Scientist: A leucine on a short helix sits in the middle of this site on a bacterial UBP-type domain-containing protein, and the binder is an antibody Fv.

The target is: MPAPTATPQADRCQECGSTWNLRLCATCGHVGCCESQHGDARTHALASGHPVIYQMPAESGFIWCYAERRYVG

The starting Fv is: VH: QVQLVQSGAEVKKPGSSVKVSCKASGYTFDDYFLHWVRQAPGQGLEWIGVILPGYDIAAYNQKFKGRATITADKSTSTAYMELSSLRSEDTAVYYCARIPPYYTDDKGSFDVWGQGTLVTVSS VL: QIQLTQSPSSLSASVGDRVTITCSASSSLHYVYWYQQKPGKAPKAWIYKTSNLESGVPSRFSGSGSGTDYTLTISSLQPEDFATYYCQQNLYSPITFGGGTKVEIK

Here is the predicted structure of the unmutated complex.
Amino acid sequence: MPAPTATPQADRCQECGSTWNLRLCATCGHVGCCESQHGDARTHALASGHPVIYQMPAESGFIWCYAERRYVG
Amino acid sequence: QVQLVQSGAEVKKPGSSVKVSCKASGYTFDDYFLHWVRQAPGQGLEWIGVILPGYDIAAYNQKFKGRATITADKSTSTAYMELSSLRSEDTAVYYCARIPPYYTDDKGSFDVWGQGTLVTVSS
Amino acid sequence: QIQLTQSPSSLSASVGDRVTITCSASSSLHYVYWYQQKPGKAPKAWIYKTSNLESGVPSRFSGSGSGTDYTLTISSLQPEDFATYYCQQNLYSPITFGGGTKVEIK
């Protein structure tokens, strides 16, 4: 899996503070929680137009694209 | 020519609902992130939410969750924002605006705006 | 949510003046966007990702900053530049805007 191009901006969800099941925005490094929690990563992706996220830890996590609605990478 | 054309001004009573439309033309409606932003008279801009019409997925500013509903009709290239339980502080100009998908450019700015729809909430 | 505080809230200046508008964020950002709005009109995209001018924006405009502090500068104010300028961030949800800076003719 390719390494992400953006450095994580936080070690937890930037909106709610969750420390597990985090997603990393590939474009800007936003860190947000998964959809089974508050979906902050999804909200950021839609709001920013940054469609690609990594499951954290990014070295081994999946890559998802909200615009194409598929796993990538 | 890219355009976002909104429905006309509305006068509403407190407690009612309003539904503002935003008709898109000149681009691939399904692929662009379509946002709603409002501006109270003489005030700044406040983000309401976003829809990606091709996938019919929406997200909201938590402040409006439960009152705002953003939808899209792909067959008419028209987005809608409905705001319920209206109060006098909801008096504002409501704008739709788009952000292009990453693969067209990666600027991330609101590059095209509708003309705005004045919603006045008064008794 | 992230508060963007613009300063000043309004200013009066003469044609030819150098004008600087600031945008201060409650948390560190990667970049900001700037919009120009004239009375009765929708905002227009003006500067993206802190320092990049949108197409058609005159070179007298510039943007800079990092972290919590960002600026928009007009090197020599022209009559068509009288407007309200807003900064905006999209790192955090919800998207937030600054309160605006109104630039008026003296």

Colleague: Every structure and change in binding here is a computed prediction, not an experimental observation. H: and L: mark the antibody's heavy and light chains, and target residues have no prefix. Numbering is sequential along each chain.

Scientist: What does L:H30F do in CDR-L1?

Colleague: It ranks far lower than the start, which remains the running best. L:H30 only grazes Q9 and C28, and the variant has no reliable bound structure to show what changes. This edge of the site may suit a polar ring better than a hydrophobic one.

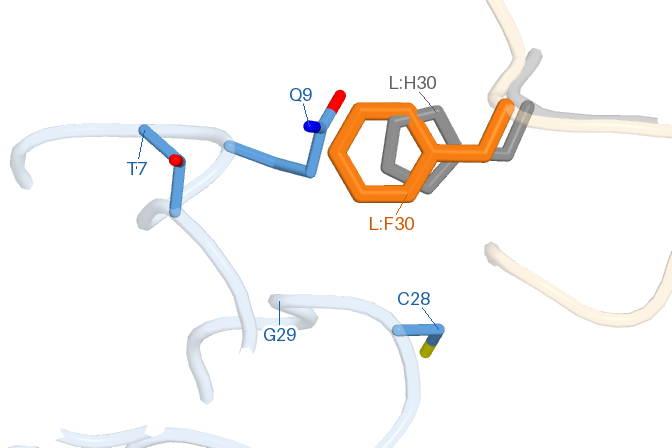
L:H30F is shown with the old side chain in gray, the new one in orange, and target residues T7, Q9, C28 and G29 in blue. In every panel, a dashed line is a polar contact in that particular model; only those that persist from model to model count as bonds in the text.

Scientist: And H:Y55N, in CDR-H2?

Colleague: Predicted affinity increases, making this the running best. The tyrosine lies against A67, E68 and R69 and hydrogen-bonds to the A67 backbone. Asparagine bonds to the Y66 backbone instead and still touches R69, while H:I57 gains contact with Y66 and H:Y102 with V52. The shorter side chain may let the loop settle closer.

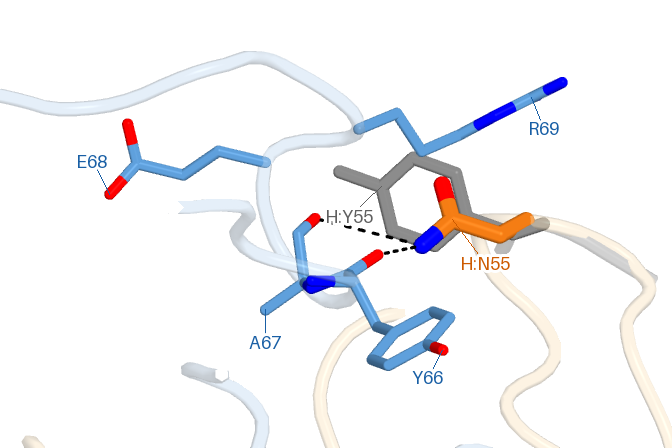
H:Y55N is shown with target residues Y66, A67, E68 and R69.

Scientist: With that carried forward, what about L:Y92F in CDR-L3?

Colleague: It ranks about level, so the tyrosine stays. Either ring rests against Q14, suggesting that the hydroxyl adds little.

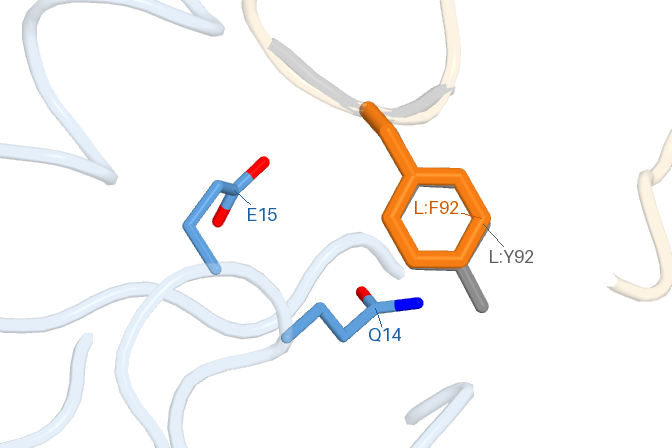
L:Y92F appears beside target residues Q14 and E15.

Scientist: How does H:I57F fare in CDR-H2?

Colleague: It is a far poorer predicted binder than the running best. Isoleucine fits against L46 and Y66, whereas the variant cannot be placed with confidence. A larger, rigid ring may crowd that space.

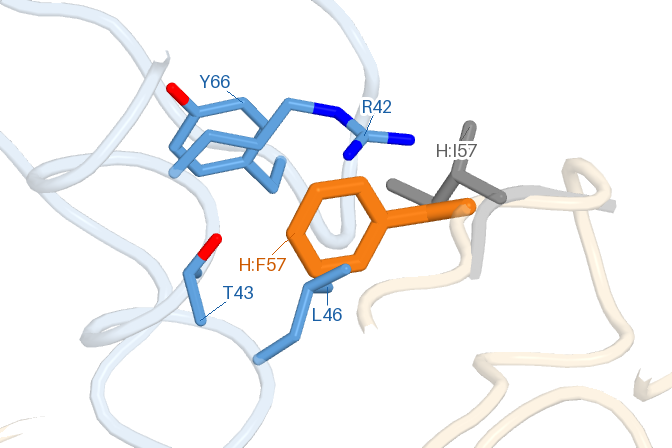
H:I57F is laid onto the earlier design's pose, with target residues R42, T43, L46 and Y66.

Scientist: What about its neighbour, H:A58Q?

Colleague: Predicted affinity is about unchanged, and alanine stays. Both residues hydrogen-bond to R42 through their own backbone, which probably makes the side chain less important. Elsewhere, H:Y102 loses contact with V52 at no evident cost.

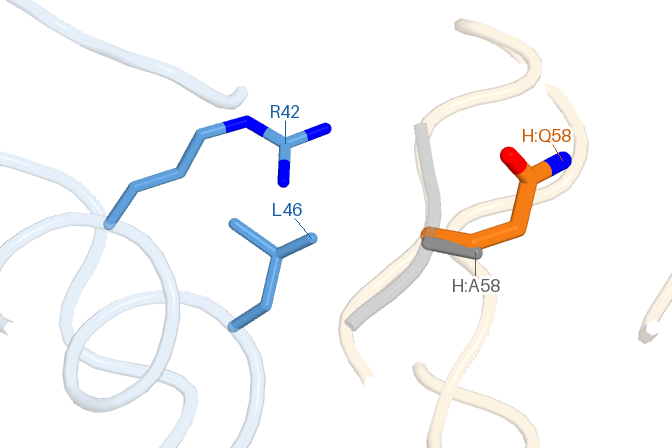
H:A58Q is shown near target residues R42 and L46.

Scientist: In CDR-H1, what comes of H:F33M?

Colleague: That variant ranks lower and is set aside. Methionine still touches L46 and G49, but H:I57 loses its contact with Y66. A flexible chain may support this patch less well than a flat ring.

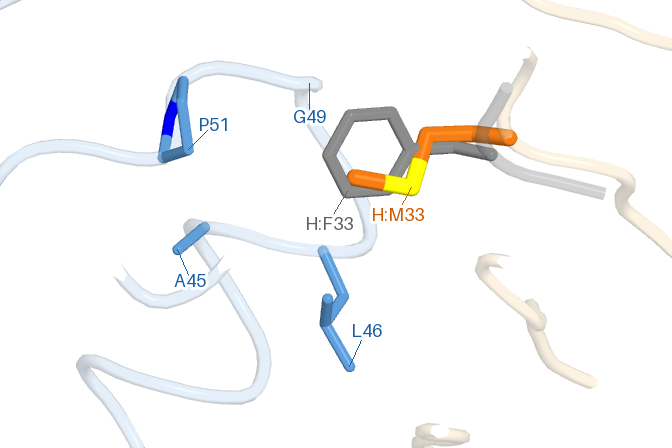
H:F33M appears with target residues A45, L46, G49 and P51.

Scientist: Back in CDR-H2, what does H:N55R do?

Colleague: Predicted affinity decreases sharply, so asparagine stays. It bonds to the Y66 backbone and touches R69, while the arginine variant gives no dependable complex. A long, positive side chain could be both crowded and repelled beside R69.

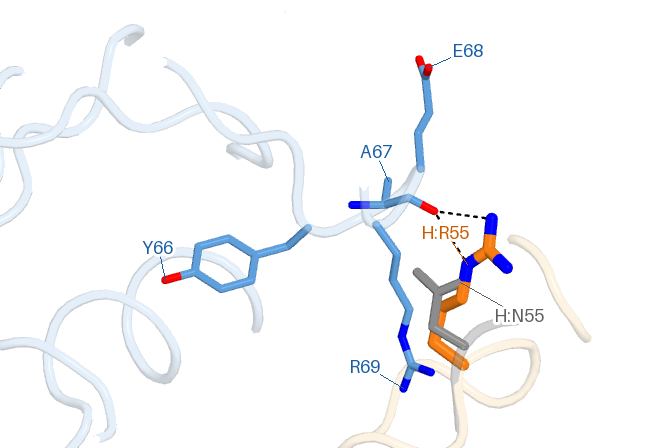
H:N55R is shown alongside target residues Y66 through R69.

Scientist: And L:S93H, in CDR-L3?

Colleague: It ranks far below the running best. Serine sits against E15 and hydrogen-bonds to it through its own backbone. The variant's placement is uncertain, but an imidazole ring may be too bulky for such a close approach.

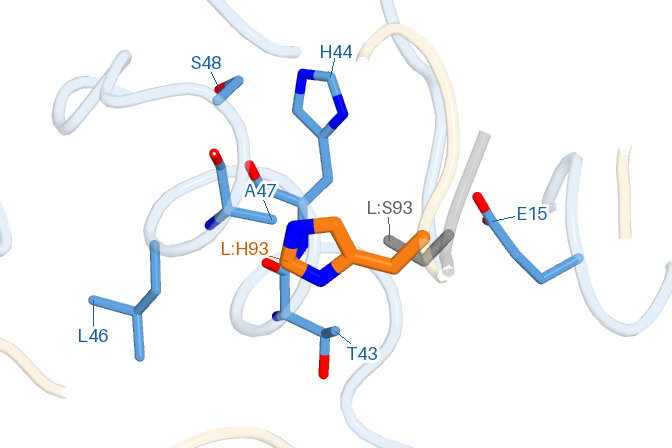
L:S93H is overlaid on the earlier design's pose, with target residues including E15, T43, H44 and A47.

Scientist: What happens with L:I95F in the same loop?

Colleague: This is a much poorer predicted binder, and isoleucine is retained. L:I95 meets A47 on the helix, and no trustworthy arrangement emerges with phenylalanine. Alanine's small methyl group allows close packing, which the larger ring may obstruct.

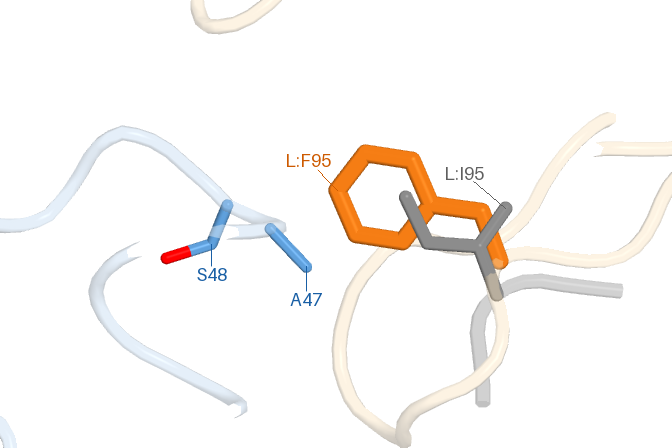
L:I95F is shown beside target residues A47 and S48.

Scientist: How about L:Y92N?

Colleague: It ranks far lower, so tyrosine stays again. Asparagine keeps the contact with Q14 and even adds a hydrogen bond to it, and L:H30 settles against Q9. However, H:I57 loses Y66 and H:Y102 loses V52. Since phenylalanine is tolerated here, the aromatic surface seems to matter more than an added hydrogen bond, which must compete with water.

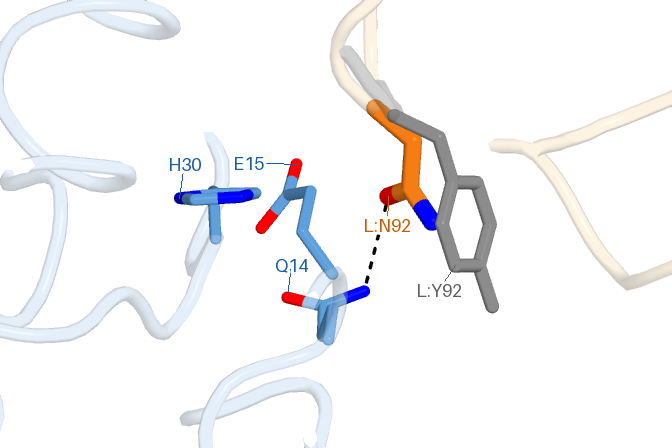
L:Y92N appears with target residues Q14, E15 and H30.

Scientist: In CDR-H3, what does H:I99W do?

Colleague: The ranking hardly moves, and the mutation is not kept. Isoleucine only brushes A47, S48 and G49, while tryptophan hydrogen-bonds to the S48 backbone. The light chain's contacts shift too: L:H30 and L:L91 meet Q9, and L:N90 meets S48, but L:N90 loses its backbone hydrogen bond to H44 and L:L91 leaves the target's H30. The gains and losses may cancel.

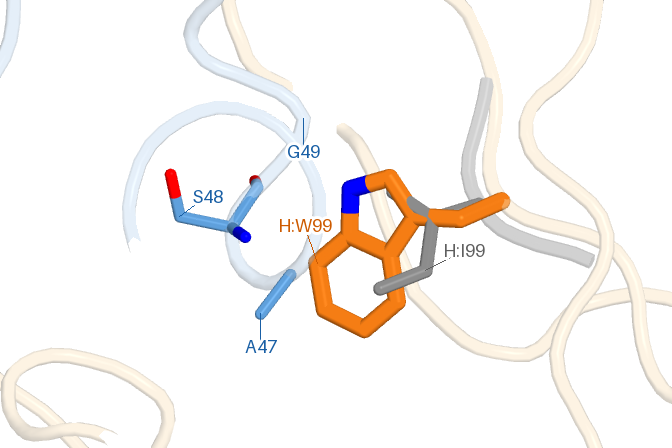
H:I99W is shown with target residues A47, S48 and G49.

Scientist: And H:P101Q, further along that loop?

Colleague: It is a comparable predicted binder, so proline stays. Proline skims G49, and glutamine makes only glancing contact with G49 and A67. Nearby, H:Y102 trades P51 and V52 for T27 and H:Y103 picks up V52, while L:S93 gains a hydrogen bond to the H44 backbone. The contacts seem to rearrange without a net benefit.

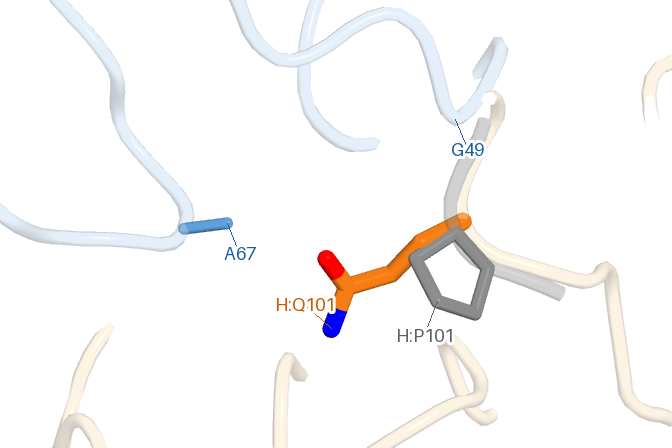
H:P101Q appears near target residues G49 and A67.

Scientist: What about H:I57E in CDR-H2?

Colleague: It ranks higher and becomes the running best, together with H:Y55N. Glutamate gives up isoleucine's contact with Y66 but still lies against L46, and it forms salt bridges with R42 and R69. The backbone of H:N55 also gains a hydrogen bond to R69. Glutamate appears to suit this mixed surface, with its methylene groups covering the leucine and its carboxylate pairing with the arginines.

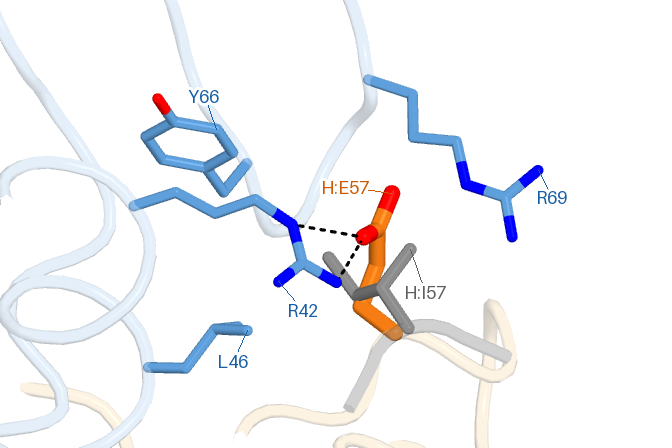
H:I57E is shown with target residues R42, L46, Y66 and R69.

Scientist: On that background, how does H:H35L fare in CDR-H1?

Colleague: Predicted affinity decreases greatly, and histidine stays. It rests against A47, while the leucine variant has no convincing bound arrangement, so the contacts leave the cause open. Histidine's flat shape or polarity may be needed here, even opposite a methyl group.

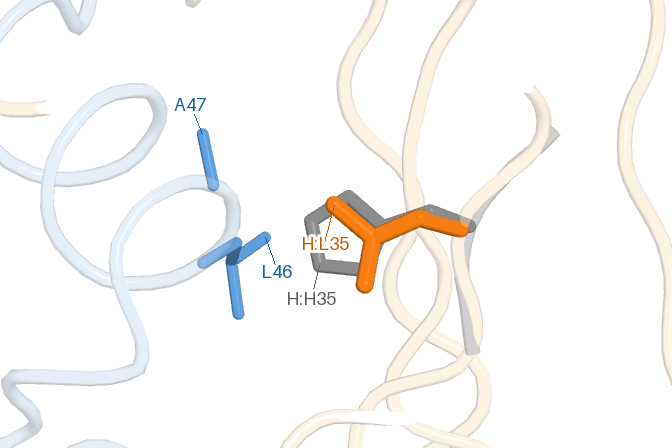
H:H35L is shown beside target residues L46 and A47.

Scientist: And H:F33Y, in the same loop?

Colleague: It is a better predicted binder and becomes the running best. Tyrosine covers L46 and G49 just as phenylalanine does. Keeping the ring fits the lesson from methionine, but the hydroxyl shows no new bond to the target, so the contacts do not explain the gain.

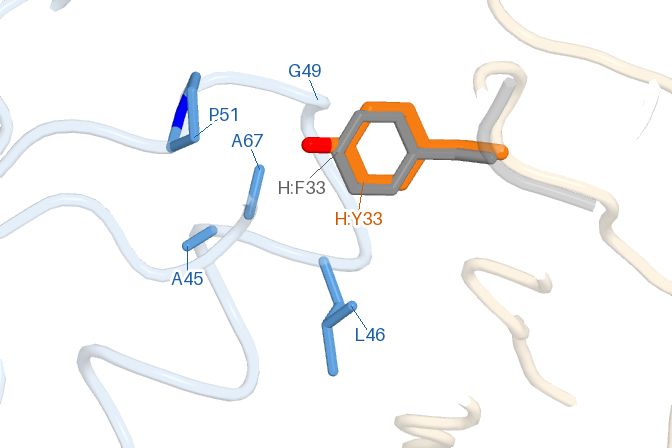
H:F33Y appears with target residues A45, L46, G49, P51 and A67.

Scientist: Which design is best overall?

Colleague: The one carrying H:F33Y, H:Y55N and H:I57E, with the light chain unchanged. It ranks far higher than the start, though confidence in its predicted interface is only moderate.

Its sequence is: VH: QVQLVQSGAEVKKPGSSVKVSCKASGYTFDDYYLHWVRQAPGQGLEWIGVILPGNDEAAYNQKFKGRATITADKSTSTAYMELSSLRSEDTAVYYCARIPPYYTDDKGSFDVWGQGTLVTVSS VL: QIQLTQSPSSLSASVGDRVTITCSASSSLHYVYWYQQKPGKAPKAWIYKTSNLESGVPSRFSGSGSGTDYTLTISSLQPEDFATYYCQQNLYSPITFGGGTKVEIK

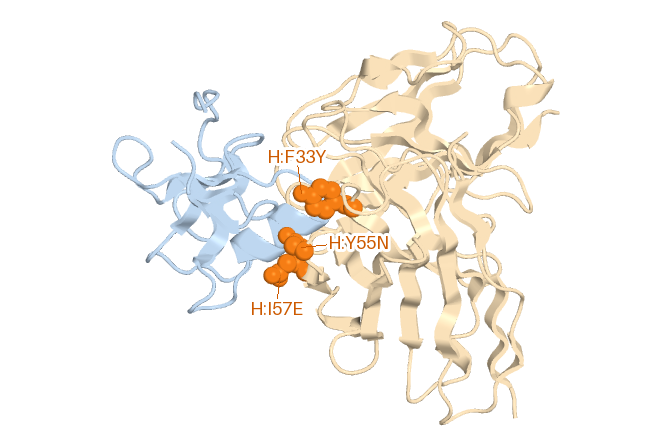
The whole final complex is shown with the target in pale blue, the binder in pale orange, and side chains that differ from the start as orange spheres.

Scientist: So what does this target want from a binder?

Colleague: The predictions favor a close fit around L46 and A47 on the helix. H:Y33, H:V50, H:E57 and H:A59 surround the leucine, while H:H35, H:W47 and L:I95 meet the alanine. On the heavy chain they prefer an aromatic ring at H:33, with tyrosine the best tried, a short amide at H:55 to bond to the Y66 and A67 backbone, and glutamate at H:57 to pair with R42 and R69. On the light chain they favor an aromatic ring at L:92 against Q14 and a small serine at L:93 beside E15. The mutations tried at H:58, H:99 and H:101 make little difference.

They argue against bulky rings at H:57, L:93 and L:95, arginine at H:55, and losing the ring at H:33 or L:92. Both H:H35 and L:H30 rank far above their hydrophobic replacements, so more hydrophobic surface alone is no guarantee of higher predicted affinity at this site.